The binder, an antibody Fv, covered a stretch of β-sheet on acireductone dioxygenase, along with the loops and helices around it. This surface offered exposed backbone for hydrogen bonding and a cluster of hydrophobic side chains, bordered by charged ones.

Target sequence: MQRLDPDKYENDPELEKIRKERNYNWMDIITVSREELPDYEEKLKSFYEEHLHLDEEVRYVLEGSGYFEVRDDKDRWIRILVEKGDLITLPAGSYHRFTLDEQNYIKAMRLFTGQPTWEAHFRPAENLEIRKQYLEFLVQSA

Starting binder: VH: QITLKESGPTLVKPTQTLTLTCTFSGFSLSKDDMQISWIRQPPGKALEWLALINNLDNTANNPSLKSRLTVTKDTSKNQVVLTMTNMDPVDTATYYCARKNQWGGFAYWGQGTLVTVSS VL: DIQMTQSPSSLSTSVGDRVTITCRASQGISKNLAWYQQKPGKAPKLLIYEASKLQSGVASRFSGSGSGTDFTFTISSLQPEDVATYFCQQPLQQFSTFGQGTKLEIK

Predicted complex (target, then binder):
């Protein structure tokens, strides 16, 4: 997890350096709040259901805060606070979930390599090639 | 209130370059997490998505027309501009600009402008 | 590239009838599907987003269902003002694609 100055997001040399190094060539902004997100309650529930993606998940918090939860090497939940200025990357094939804190608000830039896919694969998803690749990566890194 | 309006030539000769402008009000493409798309519809035919630009200057073009399309924006004028090169009679269509919300629907459309490509 | 296929291409039915239109995606799109109504000479009007959610100001006789690749649009009781072309769209952030449309007429 890396920190940037979110007030510079429109013209930030440090962000541009990360984008070029990682080839993040597509970005958008999502706002999770009762006012901005249609079907807010349903979507929050969906975000907190354990899942993985075929691509890495990259989020840069511009405003607000929340929690990402990931699994450790013993399949236990680890809670990660993300707040204004944090840039977090979750590997493709890693199980995770997201919830808001008591502020009930987060605004984040999403960063992608190429065309994003929207599909969440809810656990269990062990038959996916990306899941197998992620598990092999963990063994090699241990 | 959110509005979009297309402007530009209504008659273009084959091989010429078409330039269309989408002028909008009621939101800012530089501050809001929105995107504007260009979509066309030949007379009596289906809608065809052409291109988009978002508030972070990302663009995407329909792969079948990719090299012919350029989308730019001028945030100070609340405008998005489509340039389409090498026009052909098959490109005769009504051209729309539309705003996509973050949840994925095009809730706001311009009224459209008919562009005829003819000798 | 995700192709959207609608069925039927045209439909003629009576006022008060239940109308059903289907849309199939060539790949899974979860619930990322929208339905539009277009009357002659007019821009499209968004009716349904996220497969089943009714856009504000849209009549409750319109509904949608489905997820993944198979989606259904329904008019519970057809009204004269519902004569239009209806089409589905996957509105993913890049490469948005539209179905070919279903022309709805009254007998």
């Amino acid at each position: 997890m890396q920190r940037l100055d979110p007030d510079k997001y429109e013209n930030d040399p440090e962000l541009e350096k990360i984008r070029k190094e990682r080839n993040y060539n597509w970005m958008d902004i999502i706002t999770v709040s009762r006012e901005e997100l249609p079907d807010y309650e349903e979507k929050l529930k969906s975000f907190y259901e354990e899942h993985l993606h075929l691509d890495e998940e990259v989020r840069y918090v511009l405003e607000g805060s929340g929690y990402f939860e990931v699994r450790d090497d013993k399949d236990r939940w680890i809670r990660i606070l993300v707040e204004k200025g944090d840039l977090i990357t979750l590997p493709a094939g890693s199980y995770h979930r997201f919830t808001l804190d008591e502020q009930n608000y987060i605004k984040a830039m999403r960063l992608f390599t190429g065309q994003p896919t929207w599909e969440a694969h809810f656990r269990p998803a062990e038959n996916l090639e990306i899941r197998k690749q992620y598990l092999e990566f963990l063994v090699q890194s241990a | 209130q959110i509005t979009l309006k297309e402007s530009g030539p209504t008659l273009v000769k084959p091989t010429q370059t078409l330039t269309l402008t989408c002028t909008f009000s009621g939101f800012s493409l530089s501050k809001d997490d929105m995107q504007i798309s260009w979509i066309r519809q030949p007379p009596g035919k289906a809608l065809e998505w052409l291109a988009l630009i978002n508030n972070l200057d990302n663009t995407a073009n329909n792969p079948s027309l990719k090299s012919r399309l350029t989308v730019t924006k001028d945030t100070s004028k609340n405008q998005v501009v489509l340039t389409m090169t090498n026009m052909d009679p098959v490109d005769t269509a009504t051209y729309y600009c539309a705003r996509k919300n973050q949840w994925g629907g095009f809730a706001y459309w311009g009224q459209g402008t008919l562009v005829t490509v003819s000798s | 590239d995700i192709q959207m296929t609608q069925s039927p291409s045209s439909l003629s039915t009576s006022v008060g009838d239940r109308v059903t239109i289907t849309c199939r995606a060539s790949q899974g799109i979860s619930k990322n599907l929208a339905w539009y109504q277009q009357k002659p000479g007019k821009a499209p009007k968004l009716l349904i987003y996220e497969a089943s959610k009714l856009q504000s100001g849209v009549a409750s006789r319109f509904s949608g269902s489905g997820s993944g690749t198979d989606f259904t649009f329904t008019i519970s009781s057809l009204q004269p003002e519902d004569v239009a072309t209806y089409f589905c769209q996957q509105p993913l952030q890049q490469f948005s694609t539209f179905g070919q449309g279903t022309k709805l007429e009254i007998k």

Binder residues carry VH or VL, and residues without a prefix belong to the target. Numbering runs sequentially along each chain, not by an antibody scheme. At the start, CDR-H2 lay along the strand from N25 to I29, CDR-H3 reached T31 and P38, CDR-L2 faced D39, E42 and K43, and CDR-L3 sat between W26 and the loop from G114 to W118.

All structures and binding changes came from computational prediction, and none was measured experimentally. Each design was built on and compared with the baseline, the best design up to that point.

## Design 1: VH N58D + VH W103L

With VH N58D + VH W103L, the antibody was predicted to bind much worse. VH N58 had hydrogen-bonded to the backbone of N25 and M27, while VH W103 had rested on P38. The variant could not be placed reliably, so its contacts were unknown, and neither swap could be blamed alone.

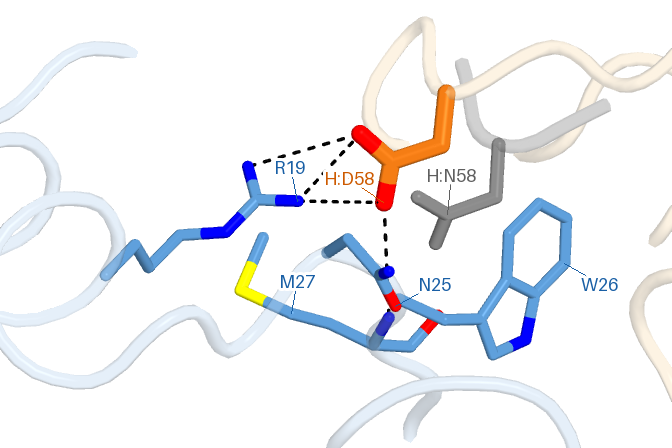
VH N58D is shown near R19, N25, W26 and M27, with the old side chain gray, the new one orange and target residues blue. Only one of the repeated predictions is pictured each time, with dashes for its possible hydrogen bonds; the discussion ignores those that don't recur across predictions.

## Design 2: VH Q102Y + VL Q94W

The calculation strongly disfavored VH Q102Y + VL Q94W. VH Q102 had hydrogen-bonded to the T31 backbone, and VL Q94 to that of G114 while touching W26, Q115 and P116. No dependable pose emerged; bulky rings may have fitted poorly where flexible amides had reached the backbone.

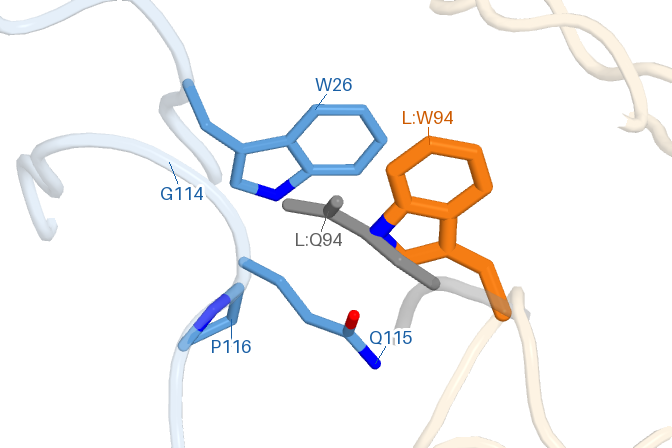
VL Q94W is overlaid on the baseline pose beside W26, G114, Q115 and P116.

## Design 3: VH N58D

On its own, VH N58D had a negative predicted effect, and the pose was uncertain. Aspartate resembles asparagine in shape but is charged and lacks its side-chain hydrogen-bond donor. In this setting, that may have weakened the hold of CDR-H2 on the N25 and M27 backbone.

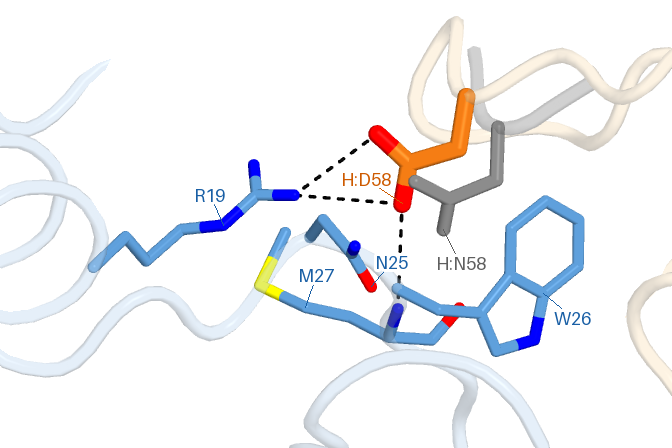
VH N58D appears with R19, N25, W26 and M27.

## Design 4: VL Q93I

The modelled interface improved with VL Q93I, which entered the baseline. The CDR-L3 glutamine had hydrogen-bonded to W26 and D28 and touched W118, whereas isoleucine nestled against W26 and P116. Nonpolar contact with these rings apparently outweighed the lost bonds, plausibly because polar groups pay a price for leaving water.

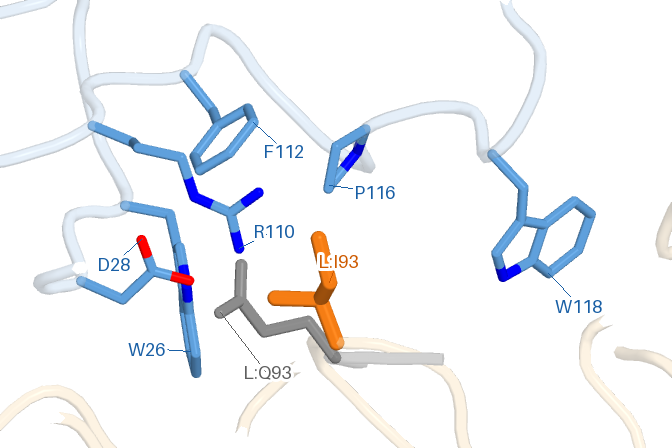
VL Q93I is shown among W26, D28, F112, P116 and W118.

## Design 5: VL L92Y

VL L92Y was predicted to bind worse than the new baseline. The leucine had leaned on W118, and the variant had no trustworthy placement. A larger, stiffer side chain may have been hard to accommodate in this version of the interface.

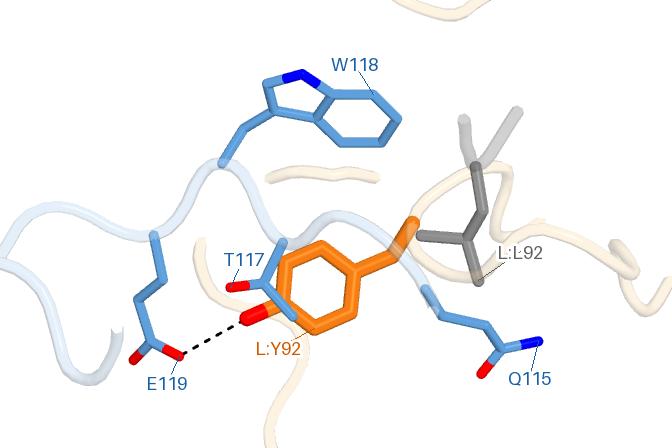
VL L92Y is drawn beside Q115, T117, W118 and E119.

## Design 6: VH N58D

Now in the presence of VL I93, VH N58D was again disfavored by the calculation. The asparagine had lain against W26 and M27, bonding to the M27 backbone, while the aspartate's contacts remained unresolved. The CDR-L3 change had not made this swap acceptable.

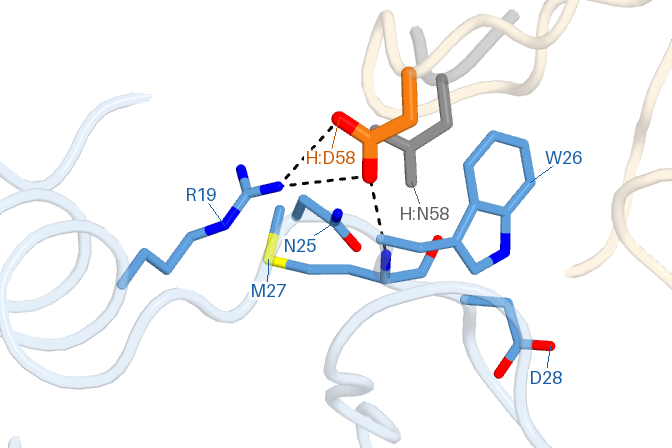
VH N58D is shown with R19 and the strand from N25 to D28.

## Design 7: VH N54R + VH A60F + VL S30T

The predicted effect of VH N54R + VH A60F + VL S30T was strongly negative. VH N54 had hydrogen-bonded to the M27 backbone, while VH A60 and VL S30 only grazed W26 and E119, respectively. The larger CDR-H2 side chains might have crowded the strand, but there was no reliable pose to confirm this.

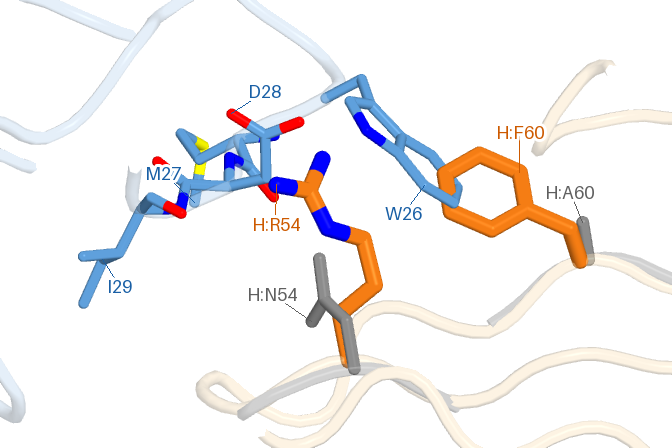
VH N54R + VH A60F are superimposed on the baseline pose near W26, M27, D28 and I29.

## Design 8: VH K31R + VH N58D + VL L92Y

VH K31R + VH N58D + VL L92Y was predicted to bind much better and became the baseline. In CDR-H1, VH K31 had only brushed K107, but arginine formed salt bridges with D7 and E63 and a hydrogen bond to the P6 backbone. VH D58 paired with R19 while keeping the W26 contact and M27 backbone bond. VL Y92 retained W118, added Q115 and P116, and bonded to the P116 backbone.

Nearby, VH N54 settled against W26 and M27, and VH N55 gained a hydrogen bond to Y9. VH L56 left D28 and I29, and VL Y49 lost its bond to D39.

Two of these swaps had been disfavored singly, so their effects may have depended on context. Perhaps arginine anchored an arrangement that suited them, but VH K31R was never tried alone, and the gain belonged to the combination.

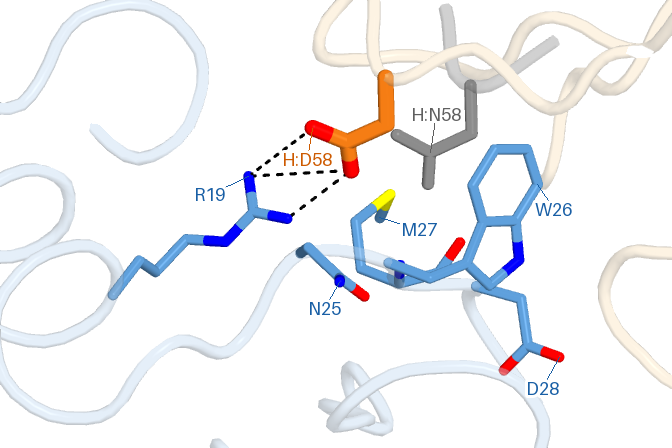
VH N58D is pictured alongside R19, W26 and M27.

## Design 9: VH S30T + VL I93T + VL Q94L

The modelled interface deteriorated sharply with VH S30T + VL I93T + VL Q94L. VL I93 had pressed against F112 and P116, whereas the smaller, polar threonine only skimmed Q115, P116 and T117. VL L94 kept W26 and exchanged G114 for P116, and VH T30 hardly reached E10, like the serine before it. The bond from VH N55 to Y9 also disappeared. Lost hydrophobic contact was one plausible cause.

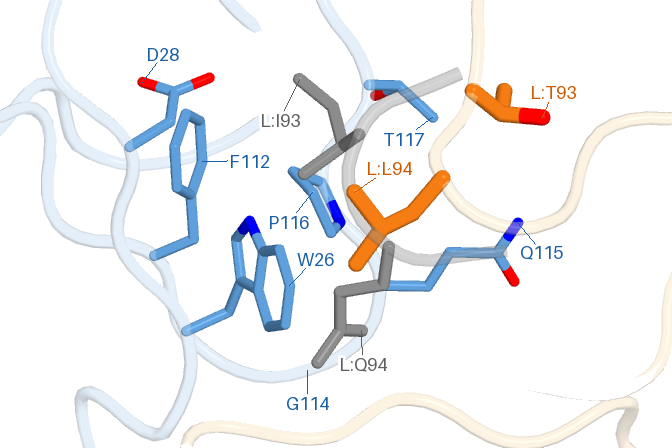
VL I93T + VL Q94L are shown near W26, F112 and the loop from G114 to T117.

## Design 10: VL Q94L

Taken alone, VL Q94L was strongly disfavored by the calculation. Glutamine had contacted W26 and G114, and the leucine variant found no convincing pose. The polar amide seemed to matter, and this swap could have accounted for much of the previous loss.

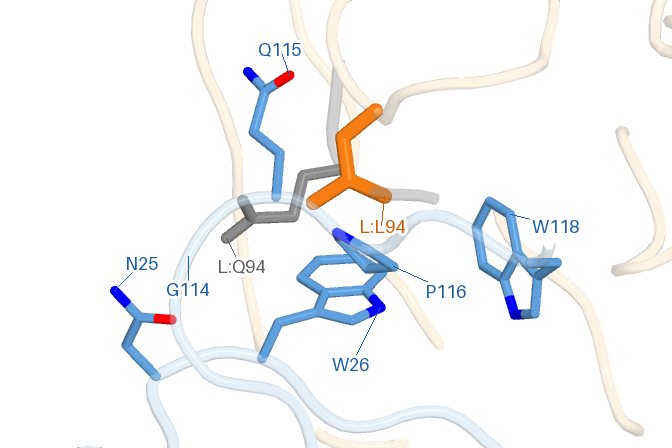
VL Q94L appears beside N25, W26, G114, Q115 and P116.

## Design 11: VH I53M + VL S30R

VH I53M + VL S30R had a large negative predicted effect. VH I53 had been marginally in contact with W26, and VL S30, in CDR-L1, had sat against E119. Arginine near a glutamate might suggest a salt bridge, but the pose was too uncertain to show one. The contacts did not explain the loss.

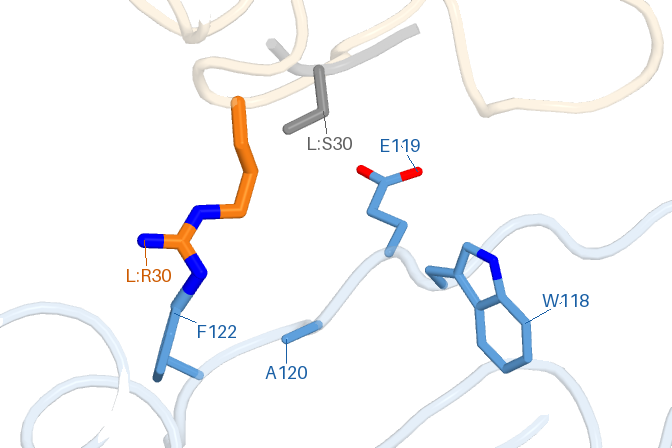
VL S30R is drawn with W118, E119, A120 and F122.

## Design 12: VH N55F

With VH N55F, the antibody was predicted to bind far worse. This CDR-H2 asparagine had hydrogen-bonded to Y9, which a phenylalanine side chain cannot do. Losing that bond or adding bulk could have been responsible, though the new contacts could not be established.

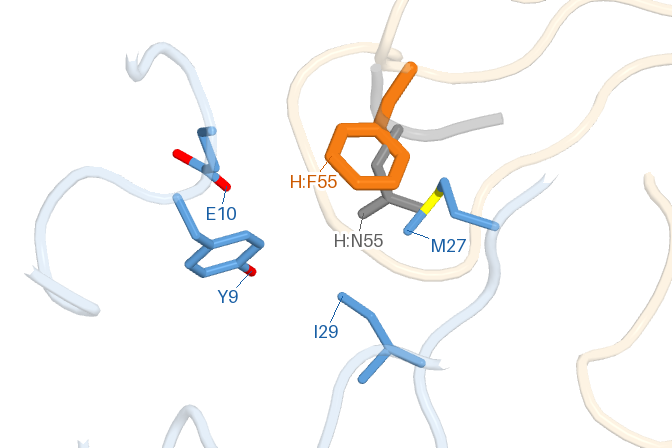
VH N55F is shown near Y9, E10, M27 and I29.

## Design 13: VH W103Y

VH W103Y made the modelled interface deteriorate greatly. The CDR-H3 tryptophan had spanned I30, L37 and P38, and the variant's placement was unreliable. Tyrosine is also aromatic, but its smaller ring probably covered this nonpolar patch less well.

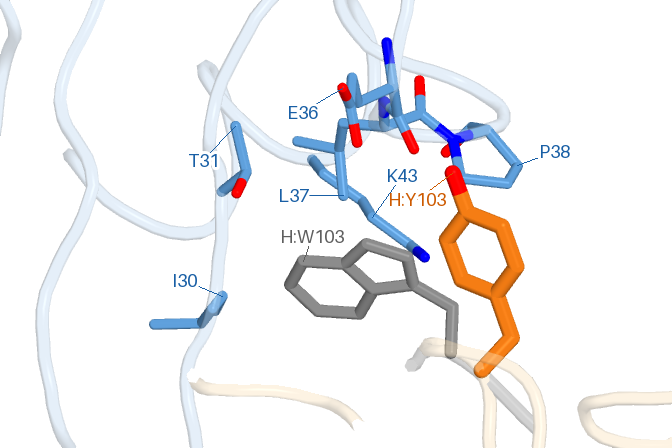
VH W103Y is overlaid on the baseline pose near I30, L37, P38 and K43.

## Design 14: VH Q102K + VL Y92D + VL I93L

The calculation heavily disfavored VH Q102K + VL Y92D + VL I93L. VH Q102 had made only glancing contacts, but VL Y92 had covered Q115, P116 and W118, and VL I93 had met F112 and P116. Placing a charge against these rings was a possible cause, although the swaps were not separated and no clear pose resulted.

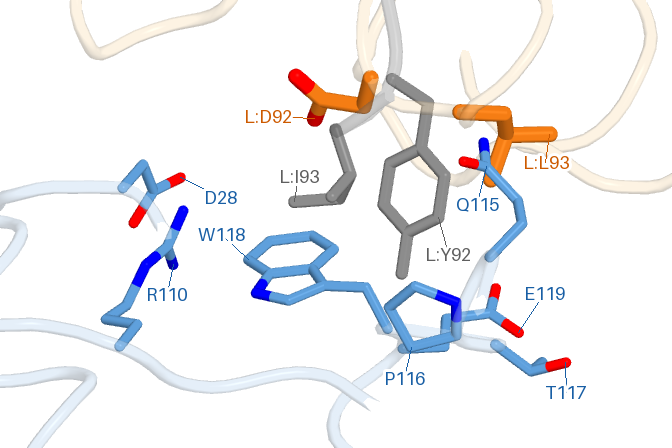
VL Y92D + VL I93L are superimposed on the baseline pose near D28, Q115, P116 and W118.

## Design 15: VH D33N + VH L52V

The predicted effect of VH D33N + VH L52V was positive, and both swaps joined the baseline. VH N33 kept the aspartate's contact and backbone hydrogen bond with I29, and VH V52 stayed on W26. The gains lay elsewhere: the VH R31 backbone bonded to K107, VH L56 reached R19, and VL I93 regained W26. Removing a charge and trimming a side chain may together have let the loops settle more closely.

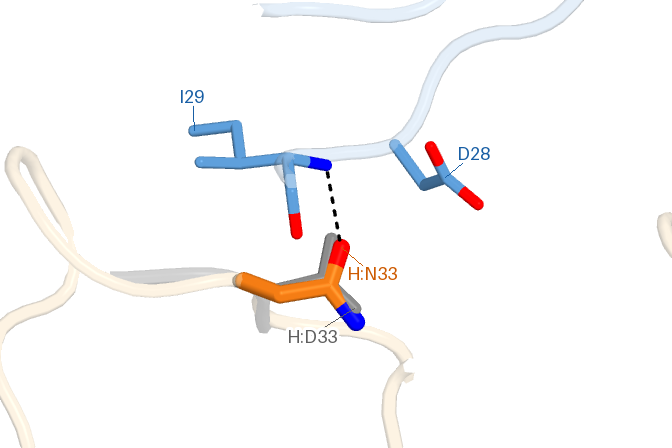
VH D33N is shown beside D28 and I29.

## Design 16: VH W103L + VL N32Y + VL Q94L

VH W103L + VL N32Y + VL Q94L was predicted to bind much worse. In this baseline, VH W103 had lain against L37, K43 and F47, while VL Q94 had bonded to N25 and touched W26. Afterwards, VH L103 had no stable contact, VL position 32 still had none, and VL L94 merely grazed P124. The binder shifted, losing CDR-H1 bonds to K107 and I29. This agreed with earlier losses on replacing VH W103 or VL Q94.

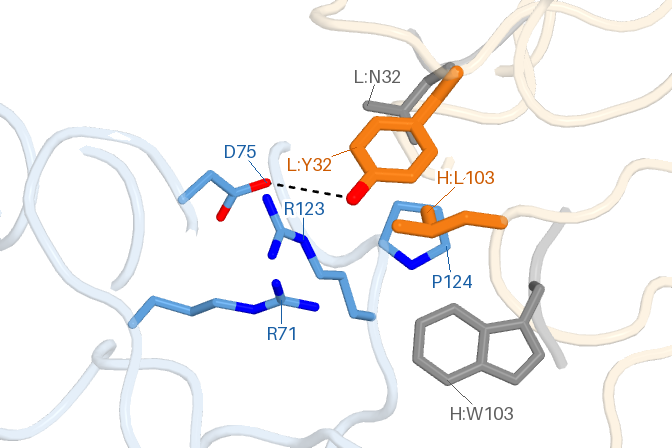
VH W103L + VL N32Y are shown with R71, D75, R123 and P124, with the old binder laid onto the new pose.

## Design 17: VH S30T + VL P91T

The predicted effect of VH S30T + VL P91T was roughly neutral, so the baseline stayed. VH T30 kept the bond from its backbone to Y9 and added contact with E10, while neither residue at VL position 91 steadily engaged the target. Other changes may have cancelled out: VL Q94 gained Q115 and P116, for example, as VL I93 lost W26 and F112.

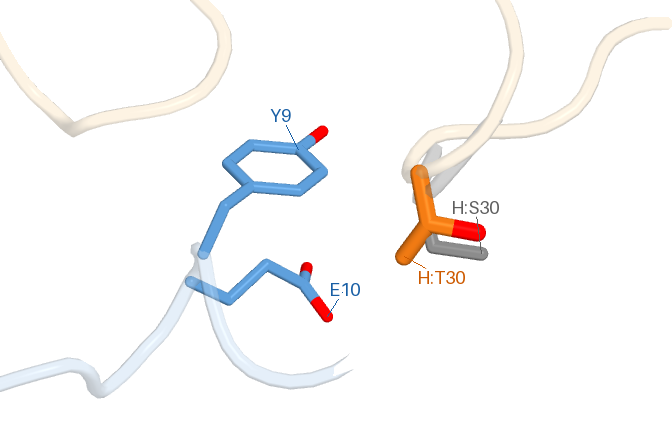
VH S30T appears next to Y9 and E10.

## The resulting binder

Design 15 was the best overall and was predicted to bind much better than the start. It carried VH K31R + VH D33N + VH L52V + VH N58D + VL L92Y + VL Q93I, and its interface was modelled with confidence.

Final binder: VH: QITLKESGPTLVKPTQTLTLTCTFSGFSLSRDNMQISWIRQPPGKALEWLAVINNLDDTANNPSLKSRLTVTKDTSKNQVVLTMTNMDPVDTATYYCARKNQWGGFAYWGQGTLVTVSS VL: DIQMTQSPSSLSTSVGDRVTITCRASQGISKNLAWYQQKPGKAPKLLIYEASKLQSGVASRFSGSGSGTDFTFTISSLQPEDVATYFCQQPYIQFSTFGQGTKLEIK

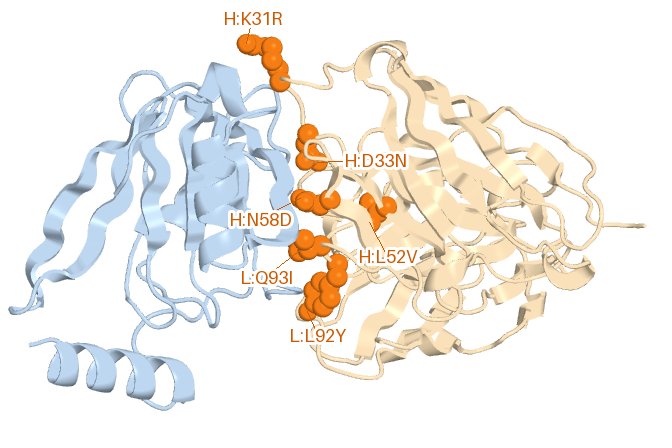
The whole final complex is shown with the target pale blue, the binder pale orange and side chains that differ from the start as orange spheres.

The predictions favored a binder that surrounded W26 and hydrogen-bonded to the neighboring backbone. Aliphatic side chains at VH V52 and VL I93 supplied nonpolar contact, while amides at VH N33, VH N54 and VH Q102 met the backbone of I29, M27 and T31. Single swaps supported isoleucine at VL 93, an amide at VH 55 facing Y9, another at VL 94 near N25, and the broad ring of VH W103 against L37, K43 and F47.

Around the rim, the favored design matched charges: VH R31 with E63, VH D32 with K107, VH D58 with R19, VL E50 with K43, and VL K53 with D39 and E42. VH D58 and the aromatic VL Y92 were favored only when introduced together with VH R31. The predictions argued against adding either alone, shrinking VH W103, or replacing the amides at VH 55 and VL 94 with hydrophobic side chains.